How does a binder grip a surface where greasy side chains sit among charged ones? It has to cover the hydrocarbon without stranding polar groups away from water. That is the problem at this site on the ATP-binding protein of an ABC transporter, a patch built mostly from helices and loops. The binder is a 123-residue nanobody.

Target sequence: MIQTLKTDGGVKMGEMLKVKNLHVSVEGRKVLEDINFSMDYGEIAVLFGPNGAGKTTFIMTLMGFPKYKIEKGKIIFKGVDVTHMDVSERAKLGMGISFQRPPVVRGVSLKKLLNIVGNGIKEEEILQYAEKLNLISHLDRDVNDGFSGGEVKRAELLQLLMQKPELVFIDEPESGVDLENIVLIGEITNQLLGRGQRIKDPKKSAIIITHTGYILDYINADKGYILLNGKLQCRGNPRDILSEIKKNGYRRCFTCQ

Starting nanobody: QVQLVESGGGLVQAGGSLRLSCAASGRTSSINIMGWFRQAPGKERESVAAIDVSDGDTHYADSVKGRFTISRDNSKNTVYLQMNSLKPEDTAVYYCAAIIIHPYIAGYVDQYWGQGTQVTVSS

Co-folded model of the target and the binder:
């Protein structure tokens, strides 16, 4: 696997995601310019950057949401050009997403949604995960209606556990979550990504957006990136980048490689 | 896009009956759930009844159980709300809703709403 590496022009063996020269606009405004990004199977990447830098636009574009118009470039996922595929087609290939602000879905119970997303999953498995996430009492309630920030995040994780994606985009998993819930969210996210107690589970891949970095105490990320002004600027060790941001802000990002 | 048009509202005396209809048009083949909500003056919009379009499974608010029945015409993309034993407290604008749950992706749901139809129950 690792011995057949081609570095020029093509998709490399072991490369799960390749983003080439991506330009993205939202409602006519250019948000991302010339993004080049790649990641291997089983890799966890962390995306840093100030609010408004385009971090959410990046993961939403990768997921195929039509509001995020691709002006130029290509997205290759698992060797397939997905640039023009819709959200459901990309999800079927193994992409998943957790939103920063998931919608309230009136008229649909959490249990009903889990059954549809899980497609053939046994009710016993739904109940086991719901119990782990302290969501048993929420199963008969409308999705996210009246849920606290922590409950919303746990409900999204439960849905992702049913979906079982191979590449997951996670937007600020620690946002609006108290200390006790962040530990649980970290544990379950590790399980989702094949890094739980079952060592033999295949490692899954993720791109995680974080501002605070608290989630990094619970999830081992392999690479960190800084997104500034719609451009991907820096790459390095996630904890080193976070430490630099905490000490000096983003002003040093142009010297990173 | 899905468009929803309600009909059948009106004025009725307490104890009477009304039947609401909601016709769906547009990309209706993807609809998973159809349902009825209501909003009385000064109150928040609340769920009344819902039906899963694939298997016919139904849910009702406690305040309407035994009095209201949701049903679906399999051939017409239309749902109905049969409202019996109406009370003044049932007075509200009734909204039809359609829910599309996108397959294979957690958290991606589209929700569509009708314009609403007035139901007034007089004593």
């Amino acid at each position: 696997m690792i011995q057949t590496l081609k570095t020029d022009g093509g998709v490399k063996m072991g490369e799960m995601l390749k983003v080439k020269n991506l330009h993205v606009s939202v409602e006519g405004r250019k948000v991302l310019e010339d993004i080049n990004f790649s990641m291997d199977y089983g890799e966890i990447a962390v995306l840093f950057g100030p609010n408004g830098a385009g971090k959410t636009t990046f993961i939403m574009t990768l997921m195929g949401f039509p509001k995020y118009k691709i002006e130029k470039g290509k997205i290759i996922f698992k060797g397939v050009d997905v640039t023009h595929m819709d959200v459901s087609e990309r999800a079927k290939l193994g992409m998943g997403i957790s939103f920063q602000r998931p919608p309230v879905v009136r008229g649909v119970s959490l249990k009903k949604l889990l059954n549809i997303v899980g497609n053939g999953i046994k009710e016993e498995e739904i109940l086991q995960y719901a119990e782990k996430l302290n969501l048993i009492s929420h199963l008969d309630r409308d999705v996210n209606d009246g849920f606290s920030g922590g409950e919303v995040k746990r409900a999204e994780l439960l849905q992702l556990l049913m979906q079982k994606p191979e590449l997951v985009f996670i937007d600020e998993p620690e946002s609006g979550v108290d200390l006790e819930n962040i530990v649980l969210i970290g544990e379950i996210t590790n399980q989702l990504l094949g890094r739980g107690q079952r060592i033999k589970d295949p490692k899954k891949s993720a791109i995680i957006i974080t501002h605070t970095g608290y989630i990094l105490d619970y999830i081992n990320a392999d690479k960190g990136y800084i997104l500034l002004n719609g451009k991907l600027q820096c790459r390095g060790n996630p904890r080193d980048i976070l430490s630099e941001i905490k000490k000096n802000g983003y002003r040093r990002c142009f010297t990173c490689q | 896009q899905v468009q929803l048009v309600e009909s059948g509202g009106g004025l009725v005396q307490a104890g009477g009956s009304l039947r609401l209809s909601c016709a769906a048009s547009g990309r209706t083949s993807s609809i998973n759930i159809m349902g009825w909500f209501r909003q009385a003056p000064g109150k928040e919009r609340e769920s009344v009844a819902a039906i899963d379009v694939s298997d016919g499974d139904t849910h009702y608010a406690d305040s309407v159980k035994g009095r209201f029945t949701i049903s679906r015409d399999n051939s017409k993309n239309t749902v109905y709300l049969q409202m019996n034993s109406l009370k003044p407290e049932d007075t509200a604008v009734y909204y039809c809703a359609a829910i599309i749950i996108h397959p294979y992706i957690a958290g991606y749901v589209d929700q569509y709403w009708g314009q609403g139809t007035q139901v007034t129950v007089s004593s």

Every structure here, and every gain, loss or tie, is a computational estimate rather than a measurement. Residues are numbered sequentially along each chain, without an antibody numbering scheme.

The starting nanobody makes most of its contacts through CDR3, its third binding loop. Elsewhere, its I33 and D52 meet target K112, and its framework residue F37 rests against target R106. Each candidate is made from the best design so far, the incumbent, and compared with it.

Q: I only have budget for variants predicted to improve binding. Does H to G at position 102, with Y to E at position 104, qualify?

A: It doesn't; predicted binding goes down. In the incumbent's CDR3, H102 only grazes target S88, while Y104 lies against target A91 and K92 and hydrogen-bonds through its backbone to target Q163. The candidate has no reliable modelled pose. Losing the ring or loosening the loop with glycine could each be responsible.

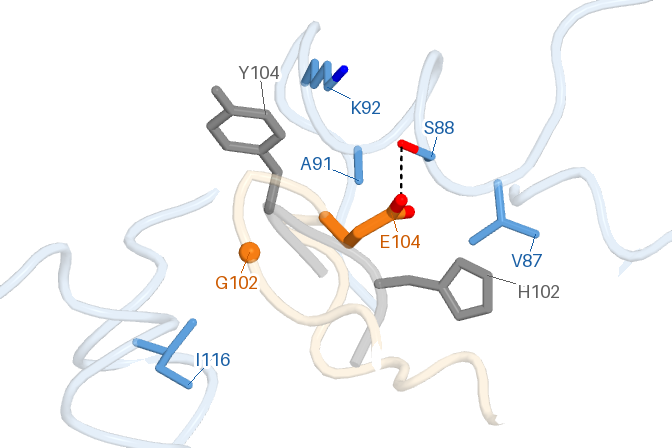
Binder mutations H to G at 102 and Y to E at 104, with old side chains in gray, new ones in orange, and target residues including S88, A91 and K92 in blue. In every panel, a dashed line is a polar contact in that particular model; the text follows the consensus of the predictions, so the two can differ.

Q: With I to M at position 99 and I to T at position 101, would the binder hold the target more firmly?

A: No, less firmly, by prediction. These CDR3 isoleucines cover hydrophobic side chains: I99 meets target V108, and I101 meets target L113 and I116. The new contacts cannot be placed with confidence, but a more flexible methionine and a smaller, polar threonine may cover that patch less well.

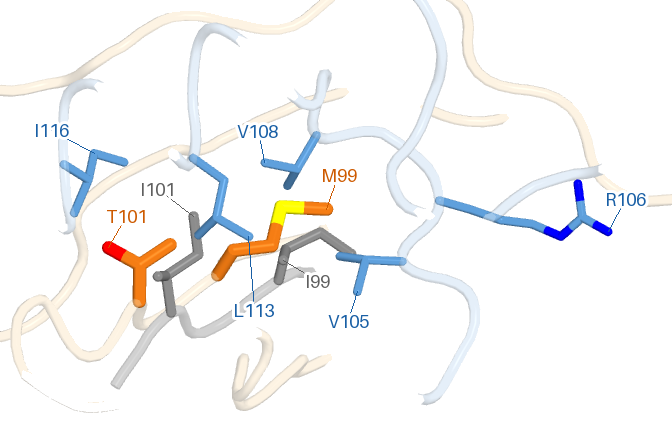
Binder mutations I to M at 99 and I to T at 101, with target V108, L113 and I116.

Q: Is the variant with D to F at position 55 predicted to bind more strongly?

A: No, it appears to bind more weakly. Binder D55, in CDR2, sits just within reach of target K112, and no trustworthy pose emerges with phenylalanine. Opposite charges attract even without close contact, so the aspartate may contribute more than its light touch suggests.

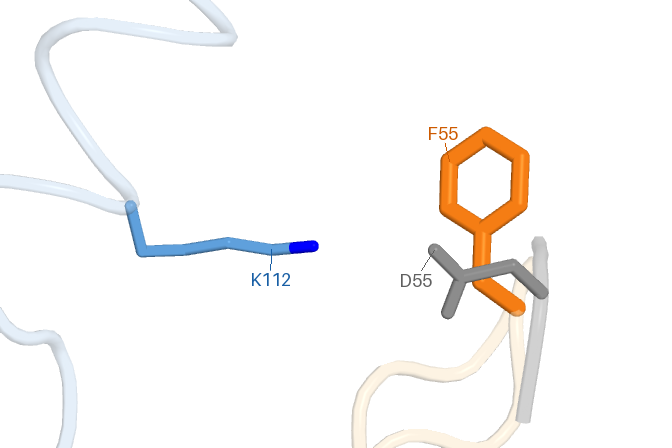
Binder mutation D to F at 55, with target K112.

Q: Does D to N at position 57, with Y to V at position 104, earn a place in my budget?

A: It doesn't; computed binding falls. Binder D57 in CDR2 brushes target K112, and asparagine removes its charge. Valine replaces the ring that lies on target A91 and K92. The candidate's pose is uncertain, and although both replacements of binder Y104 accompany a loss, neither is tested alone.

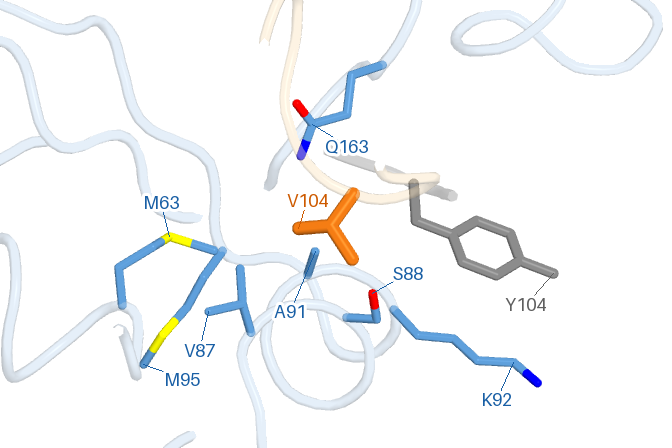
Binder mutation Y to V at 104, laid onto the incumbent's pose, with target A91, K92 and Q163.

Q: Would Y to D at position 108 and V to P at position 109 give a firmer hold?

A: No, the expected hold is weaker. In CDR3, Y108 rests on target F65 and V87, and V109 on target V105. With no dependable pose for the candidate, the cause is a guess: aspartate brings charge to a hydrophobic surface, and proline restricts the backbone.

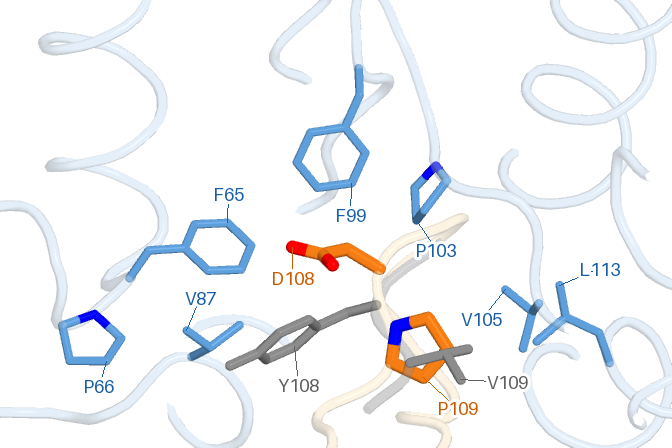
Binder mutations Y to D at 108 and V to P at 109, with target F65, V87 and V105.

Q: Is G to Y at position 107 predicted to strengthen binding?

A: Yes, it appears to bind more strongly, and this candidate becomes the incumbent. The CDR3 glycine offers only a backbone hydrogen bond to target Q159. Tyrosine reaches target F99, P102, P103, L113, V143, E156 and Q159. It seems to fill a vacant pocket, whose greasy walls and polar residues suit a ring tipped with a hydroxyl.

The surroundings adjust too. Binder A106 loses its contact with target L160 and its backbone hydrogen bond to target Q163, while binder D52, I101 and I105 gain packing against target K112, V108 and A91, respectively.

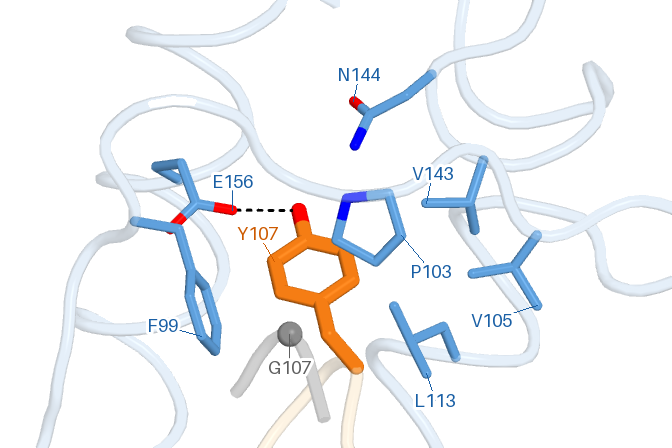
Binder mutation G to Y at 107, with target F99, P103, L113, V143 and E156.

Q: On a budget reserved for predicted gains, does H to F at position 59, with Y to K at position 107, qualify?

A: It doesn't; predicted binding drops sharply. Binder H59 in CDR2 only skims target D140 and D142, whereas binder Y107 occupies the pocket. No convincing pose is found. Trading the ring for a charged lysine among hydrophobic residues looks costly, even with target E156 nearby, though the mutation at 59 may share the blame.

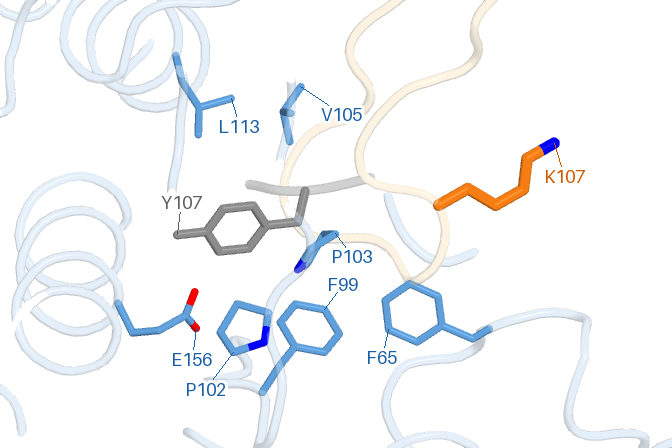
Binder mutation Y to K at 107, laid onto the incumbent's pose, with target F99, P103, L113 and E156.

Q: With P to R at position 103, would the binder hold on more firmly?

A: No, about as firmly as before in the model, so the incumbent stays. The CDR3 proline hardly meets target S88, while arginine lies against target N119 and hydrogen-bonds to it. The new bond may only repay the cost of displacing water and ordering a long side chain.

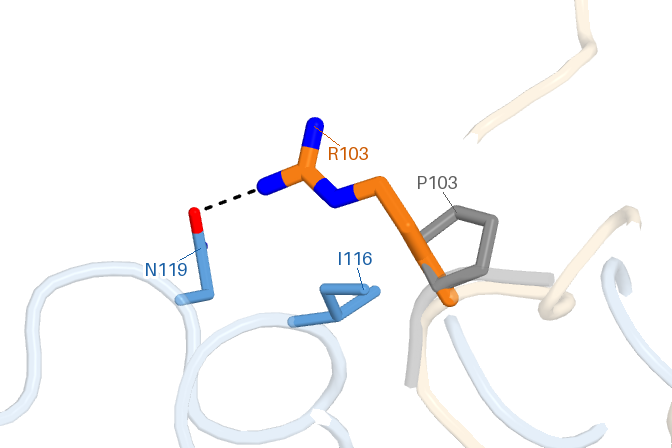
Binder mutation P to R at 103, with target I116 and N119.

Q: Is the variant with I to D at position 101 predicted to bind more strongly?

A: No, it appears to bind far more weakly. Binder I101 nestles among target V108, L113 and I116, and the aspartate version has no reliable pose. The likely reason is that a carboxylate would shed water here and find only hydrocarbon in return.

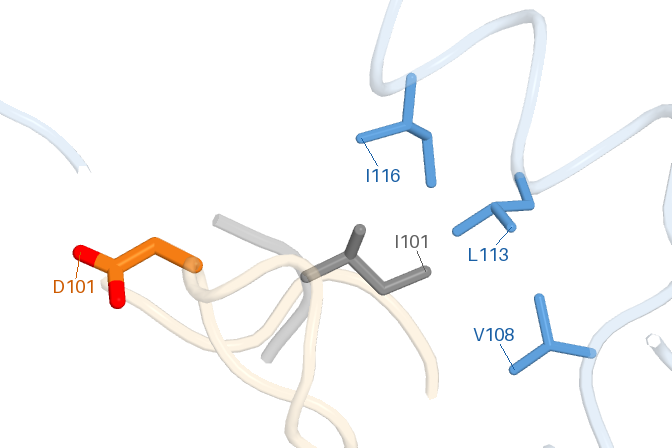
Binder mutation I to D at 101, laid onto the incumbent's pose, with target V108, L113 and I116.

Q: Is I to V at position 101, with Q to Y at position 111, worth my budget?

A: It is; predicted binding rises greatly, and both mutations join Y107 in the new incumbent. Valine stays hydrophobic, keeping target V108 and I116 while giving up L113. Further along CDR3, Q111 has only slight contact with target R106 in the outgoing incumbent, whereas tyrosine hydrogen-bonds to that residue's backbone.

Binder Y104 also gains target N119, binder Y107 gains target V105, and binder Y108 leaves target F65. A rigid ring presenting its hydroxyl to the backbone could explain the gain, but neither mutation is tested separately.

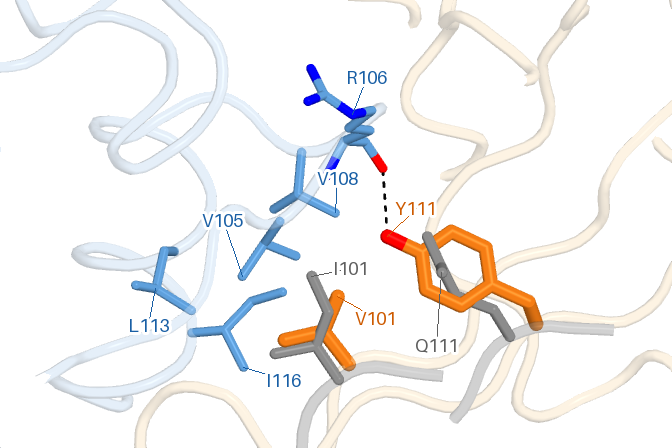
Binder mutations I to V at 101 and Q to Y at 111, with target R106, V108, L113 and I116.

Q: Would A to V at position 106 and Y to N at position 108 tighten the hold?

A: No, the modelled hold is about the same, and neither is kept. Binder A106 touches target Q159, and valine adds target F99, L113 and V117. Asparagine exchanges the tyrosine's contact with target V87 for a hydrogen bond to target S88. Binder Y107 gains a hydrogen bond to target N144, but binder Y104 and I105 lose their packing against target N119 and A91. The gains and losses may simply cancel.

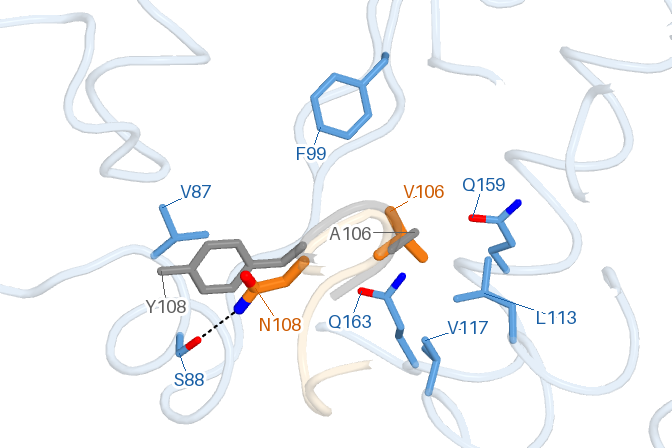
Binder mutations A to V at 106 and Y to N at 108, with target V87, S88, F99, V117 and Q159.

Q: Is P to R at position 103 predicted to strengthen binding in the present incumbent?

A: No, it appears comparable, and proline stays. Both side chains merely graze target S88 and I116. This time arginine makes no hydrogen bond to target N119, and binder Y104 loses its packing there.

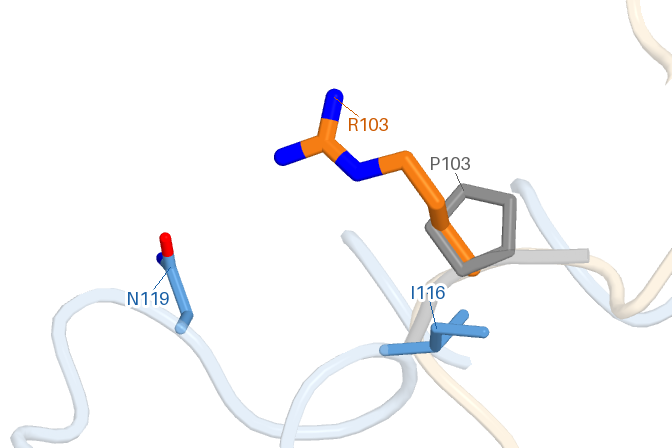
Binder mutation P to R at 103, with target I116 and N119.

Q: Does I to V at position 33, with Y to E at position 111, qualify for my budget?

A: It doesn't; computed binding falls steeply. In CDR1, I33 sits against target V108 and K112, whereas valine only brushes target G107 and V108. Glutamate at 111 loses the hydrogen bond to the backbone of target R106 and finds no steady partner. Binder Y107 trades target V105 for Q159, and binder Y108 regains target F65, apparently without making up the loss.

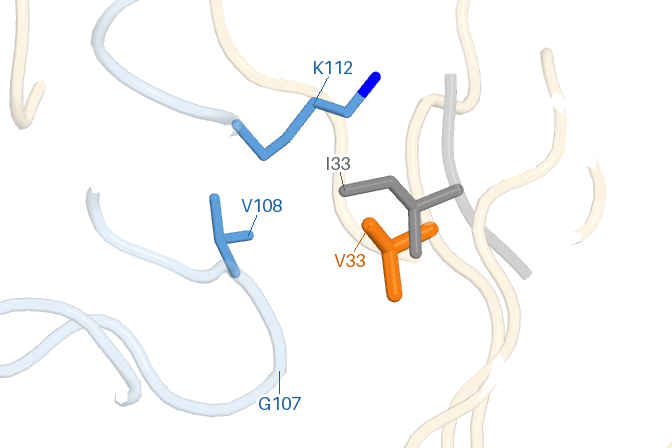
Binder mutation I to V at 33, with target G107, V108 and K112.

Q: With I to V at position 33 and Y to E at position 108, would the binder hold more firmly?

A: No, it is expected to hold about as firmly, and the incumbent stands. Binder V33 keeps target K112 but loses V108, and binder E108 scarcely reaches target V87. Binder Y104 and A106 lose their packing against target N119 and Q159. In exchange, binder S47 hydrogen-bonds to target D142, binder D57 forms a salt bridge with target K111, and binder H59 meets target V108.

Since valine at 33 is tolerated here, the previous candidate's steep fall probably owes more to losing Y111, although the differing partner mutations leave room for doubt.

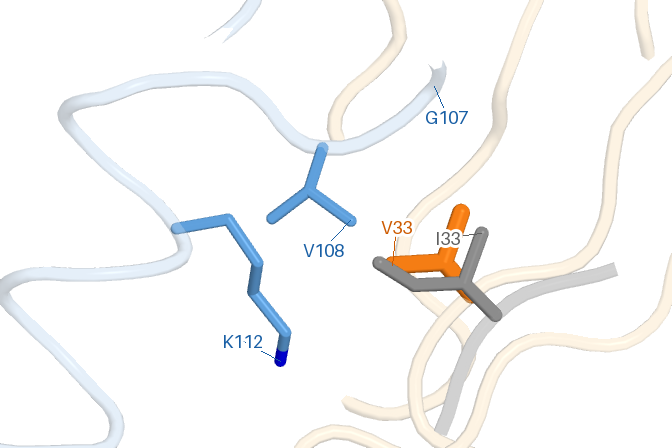
Binder mutation I to V at 33, with target G107, V108 and K112.

The best design overall carries I to V at position 101, G to Y at position 107 and Q to Y at position 111. It is predicted to bind far better than the starting nanobody, with moderate confidence in the modelled interface.

Final nanobody: QVQLVESGGGLVQAGGSLRLSCAASGRTSSINIMGWFRQAPGKERESVAAIDVSDGDTHYADSVKGRFTISRDNSKNTVYLQMNSLKPEDTAVYYCAAIIVHPYIAYYVDYYWGQGTQVTVSS

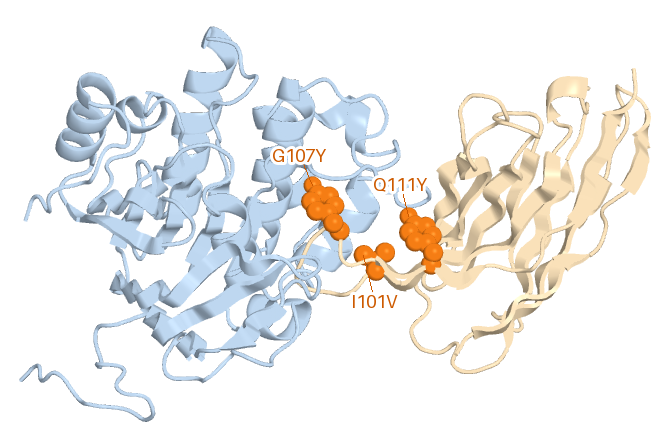
The whole final complex, with the target in pale blue, the binder in pale orange, and side chains that differ from the start as orange spheres.

For this target, the predictions favor a CDR3 that combines hydrophobic coverage with well-placed hydrogen bonds. The clearest case is tyrosine at binder position 107, which fills the pocket around target F99, L113 and V143 and, in the final model, hydrogen-bonds to target E156. They also favor a branched hydrocarbon, valine or isoleucine, at binder position 101 against target V108 and I116. Paired mutations lend less direct support to tyrosine at 111, reaching the backbone of target R106, and to keeping tyrosine at 104 over target A91 and K92.

The predictions argue against aspartate at binder position 101, against swapping binder D55 for phenylalanine and, less certainly, against charged replacements for those three tyrosines. Binder positions 103 and 108 look more forgiving, although aspartate at 108 paired with proline at 109 fares worse. Extra contacts from binder positions 103 and 106 bring no predicted gain in the candidates tried, so the priority is to keep the pocket filled, the hydrophobic patch covered and the target's backbone engaged.